Student: The target is a recombinase family protein from Pseudomonas.

Target sequence: MATYGYVLLSNNLDSNFLQLRDIGKPDRWFLEKASSRSISILKRPKFLEVRKALGRGDTFVVGATDLLSTNPKELLQALQSLRRKGVTVVVARAPFTLASTHGKAYMALLRAVVAMQVRLQRLQW

Starting nanobody sequence: QLQLVESGGGLVQAGGSMRLSCAASRNIGLDIIGWHRQAPGKQRELVAKIYEDSTSYADSVKGRFTISRDNTKNTVYLQMNSLKVEDTAVYYCAALSLIDVDRYWGQGTQVTVSS

Co-folded model of the target and the binder:
């Protein structure tokens, strides 16, 4: 059982430090470079590496979910892909796990937002 | 624990070049190392940073400054070319340690660019 920390680096030292502090001392660090912020979380090299390395019973830790994605559909896909692997997902800044009462409510809200976005796209046709 | 010692600063004419060095007291291959600068009356700003093979620069120095690392000497360099009077500042080496999750600063080295 291993804990893997995911960081999206920025040009701000204090911002990077706060992510590291929130996550603590994982067994391995995965530091995504700042330029990856502009591409889909599902295509980010370090996210793909950490997802491949994670197995059932391992823990994935990130400071906040917006470090993964600000697109609700992409965020939902990323979080569900970790859950399907039996990975514990920790959002460190809050804190909560996705399996907690708060985490389950968060995922339900995220699913509802995605469903609403799909409906709105259909209505704009 | 990590100690950082800057060197290589001094007086240089505009258009000139200078190389700063940051010597670390231990291996820094797992650390995020950067150069910051503080001009008189201004806030300290990031100039450049390096982690493994990934580098990043402030817009004001892109194309003129190059950060590099020599892991055998535990040293990070800042090569500064085409220097401008606006580059006059105290330059600080900084590290974000992945080992103990803390920030470390050097004492700084003065760079003065005369016109």
């Amino acid at each position: 059982m291993a804990t893997y920390g995911y960081v999206l680096l920025s040009n701000n030292l204090d911002s990077n430090f706060l992510q590291l502090r929130d996550i603590g001392k994982p067994d391995r660090w995965f530091l995504e470079k700042a330029s990856s912020r502009s591409i889909s979380i599902l295509k980010r090299p370090k996210f793909l590496e950490v997802r491949k390395a994670l197995g059932r019973g391992d823990t994935f830790v990130v400071g906040a979910t917006d470090l993964l994605s600000t697109n609700p559909k992409e965020l939902l896909q990323a979080l569900q892909s970790l859950r399907r692997k039996g990975v514990t997902v920790v959002v460190a800044r809050a804190p909560f796990t996705l399996a907690s009462t708060h985490g389950k409510a968060y995922m339900a809200l995220l699913r509802a937002v995605v469903a609403m976005q799909v409906r709105l796209q259909r209505l704009q046709w | 624990q990590l100690q950082l010692v800057e060197s290589g600063g001094g007086l240089v004419q505009a258009g000139g070049s200078m190389r700063l060095s940051c010597a670390a007291s231990r291996n820094i291959g797992l650390d995020i190392i950067g150069w910051h600068r503080q001009a008189p009356g201004k806030q300290r700003e990031l100039v450049a940073k390096i982690y493994e093979d990934s580098t990043s620069y402030a817009d004001s120095v892109k194309g003129r400054f190059t950060i590099s690392r020599d892991n055998t000497k535990n040293t990070v360099y800042l090569q500064m070319n085409s220097l401008k009077v606006e580059d006059t500042a105290v330059y600080y080496c900084a590290a974000l340690s992945l080992i103990d999750v803390d920030r470390y600063w050097g004492q700084g080295t003065q760079v003065t660019v005369s016109s």

Tutor: The structures and binding effects are model predictions, so experiments might show something different.

Student: Numbering each chain sequentially, what does V101L in the nanobody's CDR3 do?

Tutor: Predicted affinity falls sharply. Val101 rests against the target's Leu20 and Lys25, whereas the leucine variant cannot be placed reliably. Leucine is also hydrophobic, but it is longer and branches farther from the backbone, so shape may be the problem.

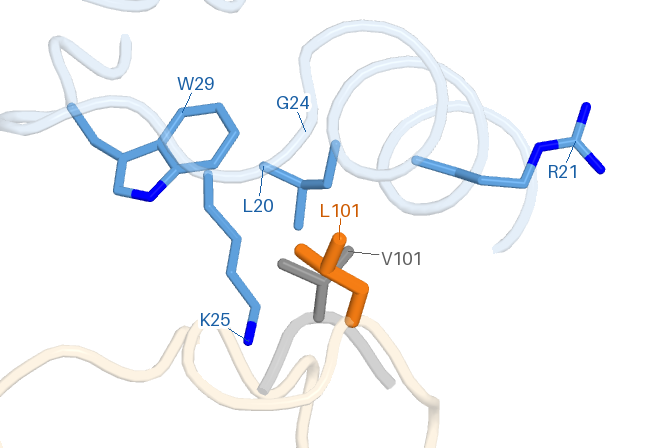
V101L near target Leu20 and Lys25, with the old side chain gray, the new one orange and target residues blue. Each close-up shows one of several predicted models, with close polar atoms joined by dashes; the discussion ignores those that don't recur across predictions.

Student: What about S56R in CDR2?

Tutor: It is predicted to diminish binding greatly. Ser56 only grazes the target's Asn11, and with arginine the binding arrangement becomes uncertain. A long, charged side chain may be hard to accommodate at this edge.

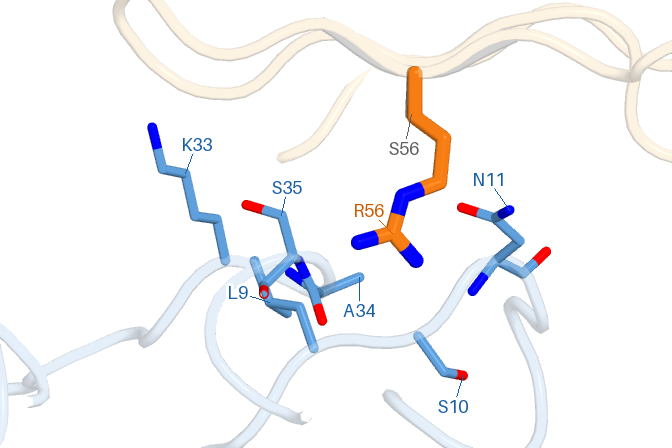
S56R overlaid on the parent pose, near target Ser10, Asn11 and Lys33.

Student: How does S97L in CDR3 fare?

Tutor: Predicted binding is much reduced. Ser97 makes only glancing contact with the target's Leu20, yet leucine leaves no dependable model of the complex. That faint contact doesn't explain the loss.

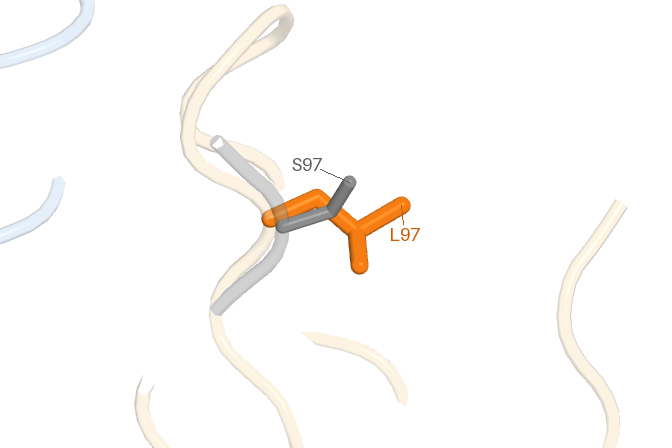
S97L overlaid on the parent pose, with no target residue close enough to draw.

Student: And a negative charge there, S97D?

Tutor: Predicted affinity again falls steeply, and the nanobody's placement is unclear. Aspartate is fairly small and polar, so hydrophobic bulk alone cannot account for both results.

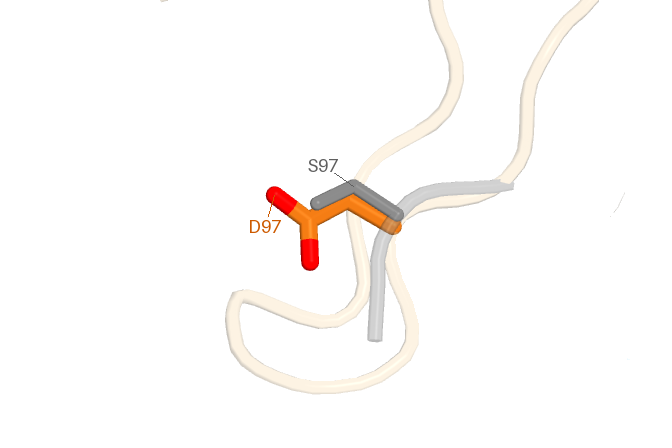
S97D overlaid on the parent pose, with no target residue within drawing range.

Student: What about an aromatic ring, S97W?

Tutor: This too is predicted to diminish binding severely, with no trustworthy complex. Since three dissimilar replacements behave alike, the loop may need serine to hold its shape.

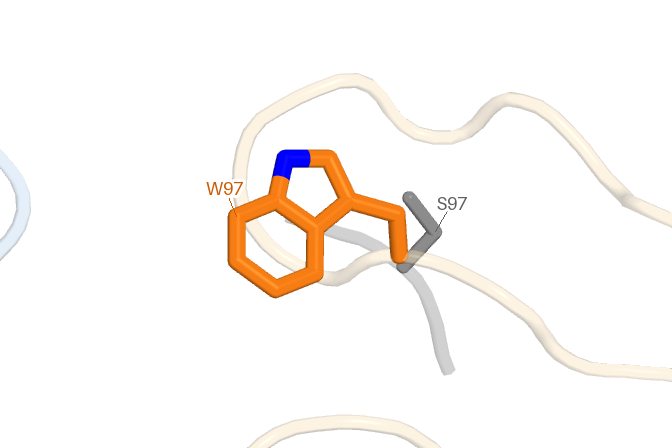
S97W, with no target residue near enough to show.

Student: What happens next door with L98Y?

Tutor: Predicted binding is strongly reduced. Leu98 nestles against the target's Leu20, Trp29 and Leu31, and its backbone hydrogen-bonds to Trp29. The tyrosine variant has no convincing placement, perhaps because its broad ring and hydroxyl fit this hydrophobic patch poorly.

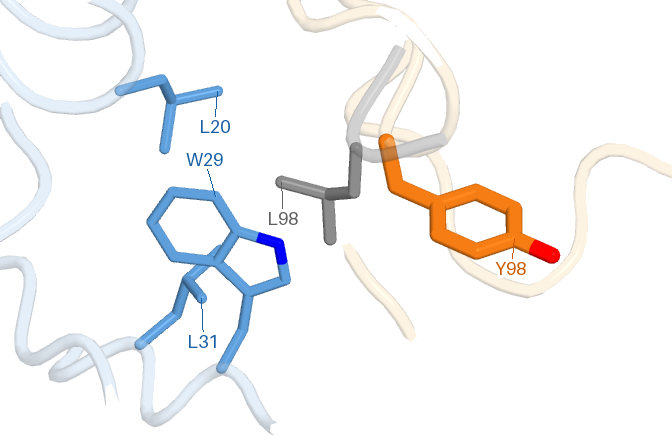
L98Y overlaid on the parent pose, beside target Leu20, Trp29 and Leu31.

Student: What does V101I do?

Tutor: It is predicted to boost binding, and this variant becomes the parent sequence. Valine touched the target's Leu20 and Lys25, while isoleucine meets Phe17, Leu20 and Arg21 along a target helix. Unlike leucine, it adds a carbon while keeping valine's branch next to the backbone, which plausibly extends its reach without upsetting the fit.

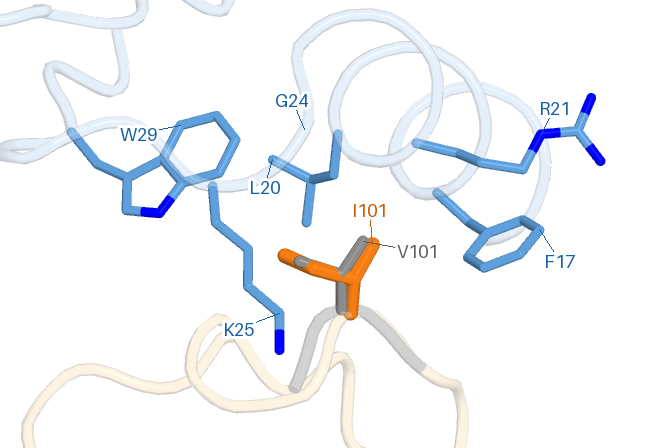
V101I among target Phe17, Leu20, Arg21 and Lys25.

Student: From that parent sequence, how does I101R compare?

Tutor: Predicted affinity falls a long way. Isoleucine's helix contacts give way to an uncertain complex. Arginine probably suits the target's nonpolar Phe17 and Leu20 poorly, and may be repelled by its Arg21 and Lys25.

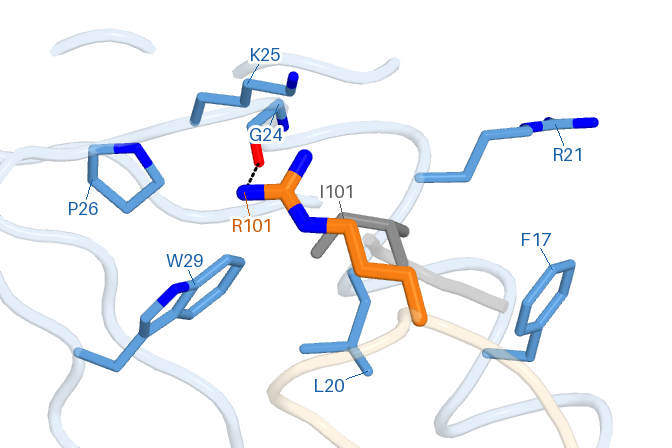
I101R near target Phe17, Leu20, Arg21 and Lys25.

Student: And I101Y?

Tutor: Predicted binding is greatly reduced, with no reliable arrangement to inspect. Tyrosine is uncharged, so together with leucine and arginine it suggests that this site selects for a compact, beta-branched shape. Ile101 stays.

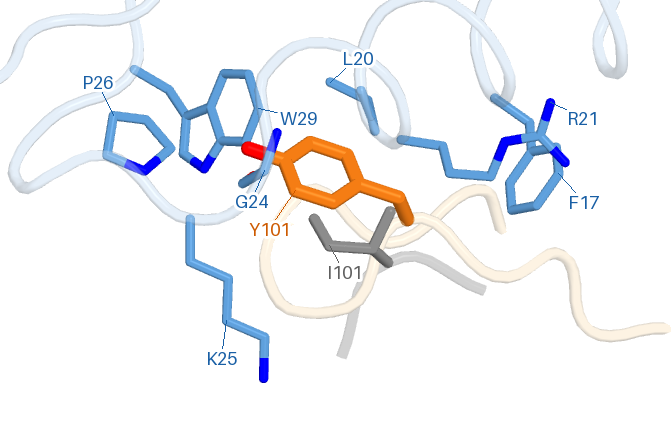
I101Y overlaid on the parent pose, near target Phe17, Leu20 and Arg21.

Student: Farther along CDR3, what about R103M?

Tutor: The mutation is predicted to diminish binding heavily. Arg103 lies against the target's Leu13 and Phe17 and forms a salt bridge with its Asp14. Methionine offers a flexible chain but no charge, which may be why this variant lacks a well-defined placement.

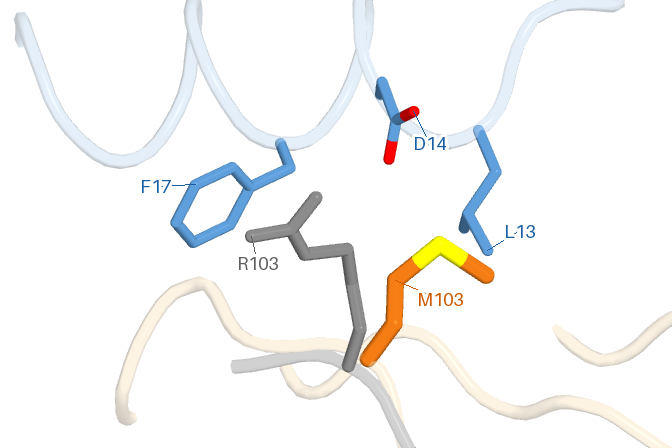
R103M overlaid on the parent pose, beside target Leu13, Asp14 and Phe17.

Student: How about R103F?

Tutor: Here too predicted affinity falls sharply, and the complex is uncertain. A ring could in principle sit against the target's Leu13 and Phe17, but it cannot form a salt bridge with Asp14. Hydrophobic contact alone seems insufficient.

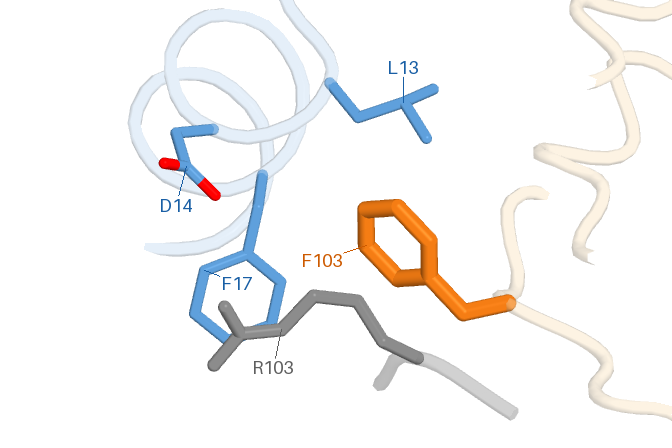
R103F beside target Leu13, Asp14 and Phe17.

Student: What does Y51V do in CDR2?

Tutor: Predicted binding is improved, so Val51 joins Ile101 in the parent sequence. Tyr51 leaned on the target's Leu31, whereas valine touches its Leu9. The nanobody's Leu98 also loses contact with target Leu31. The smaller side chain may let the surfaces settle together differently, though the contacts alone don't explain the gain.

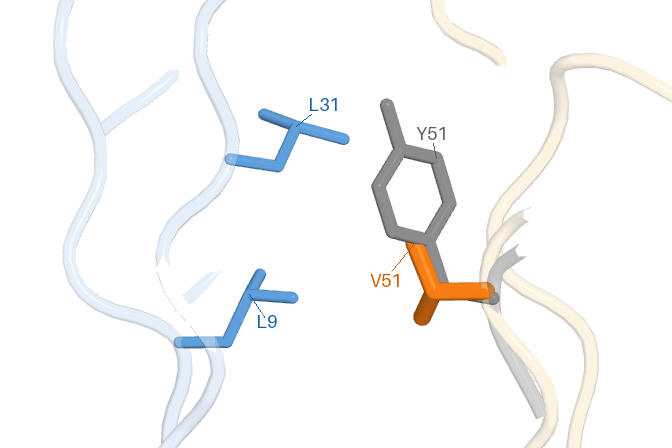
Y51V with target Leu9 and Leu31.

Student: With Val51 in place, what does R103M do?

Tutor: Predicted binding is again far lower. Arginine's salt bridge to target Asp14 is no longer possible, and no credible complex emerges. The change in CDR2 apparently does not relieve the need for Arg103.

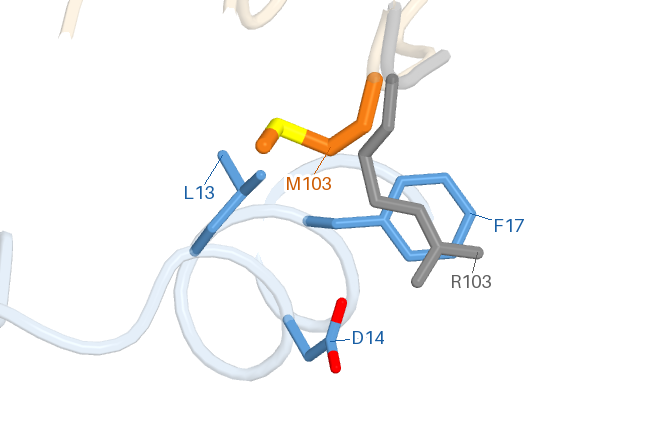
R103M overlaid on the Val51 parent pose, near target Leu13, Asp14 and Phe17.

Student: What about K49R in CDR2?

Tutor: Predicted affinity rises, and the mutation enters the parent sequence. Lys49 hydrogen-bonds to the backbone of the target's Ser10. Arginine keeps that bond and the positive charge while adding contact with the target's Leu9. Its longer reach and flat end probably cover this loop better.

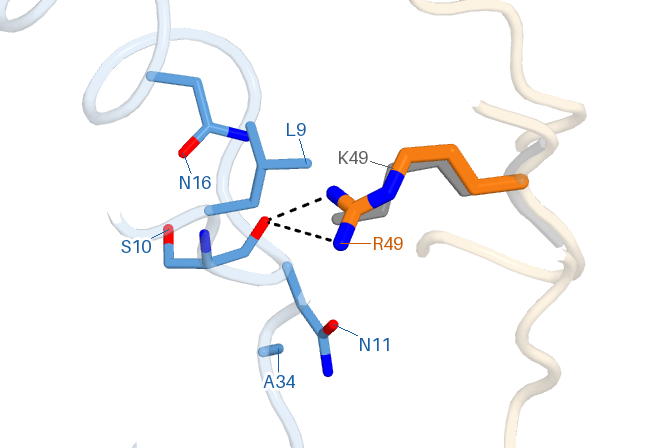
K49R near target Leu9, Ser10 and Asn11.

Student: How does L98I fare in CDR3?

Tutor: It is predicted to diminish binding. In the parent sequence, Leu98 touches the target's Leu20 and Trp29, but isoleucine retains only Trp29. Moving the branch toward the backbone seems to stop the side chain from spanning both, so Leu98 stays.

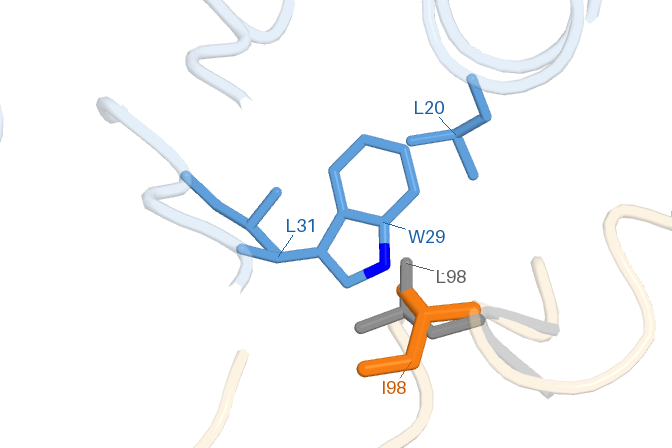
L98I beside target Leu20, Trp29 and Leu31.

Student: And L96F in the same loop?

Tutor: Predicted affinity falls steeply. Leu96 sits against the target's helical Leu13, Asn16, Phe17 and Leu20, while the phenylalanine variant cannot be positioned with confidence. Its rigid ring may be too large for that space.

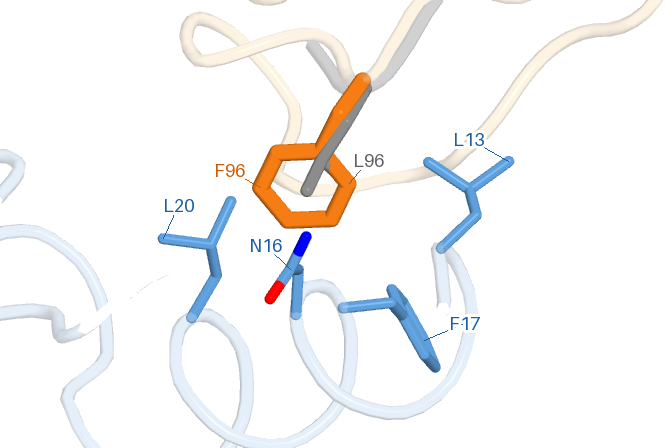
L96F overlaid on the parent pose, among target Leu13, Asn16, Phe17 and Leu20.

Student: Which variant ranks highest overall?

Tutor: The one combining K49R, Y51V and V101I. Its predicted binding is greatly improved over the start, and its interface is modelled with confidence.

Final sequence: QLQLVESGGGLVQAGGSMRLSCAASRNIGLDIIGWHRQAPGKQRELVARIVEDSTSYADSVKGRFTISRDNTKNTVYLQMNSLKVEDTAVYYCAALSLIDIDRYWGQGTQVTVSS

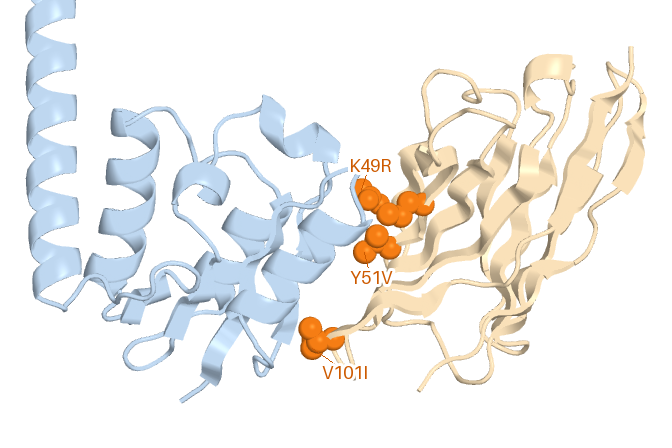
The whole final complex, with the target pale blue, the nanobody pale orange and its changed side chains Arg49, Val51 and Ile101 as orange spheres.

Student: So what does this target want from a binder?

Tutor: The predictions favor closely fitted aliphatic side chains in CDR3. Leu96 lies along the target helix, Leu98 bridges target Leu20 and Trp29, and Ile101 meets target Leu20, Arg21 and Lys25 in the final model. Beside them, Arg103 supplies a positive charge for target Asp14, and the backbone of Ile99 hydrogen-bonds to target Lys25.

In CDR2, they favor arginine at 49, reaching target Leu9 and Ser10, and a small hydrophobic valine at 51, which touches target Leu31 in the final model. The nanobody's Ile32, Leu46 and Trp105 contact target Leu31, Asn11 and Leu13 respectively, though no variant tests them.

The predictions disfavor aromatic rings in place of the aliphatic residues at 96, 98 and 101, arginine at 56 or 101, losing the charge at 103, and replacing Ser97. Even isomers are not interchangeable: the models prefer leucine at 98 and isoleucine at 101.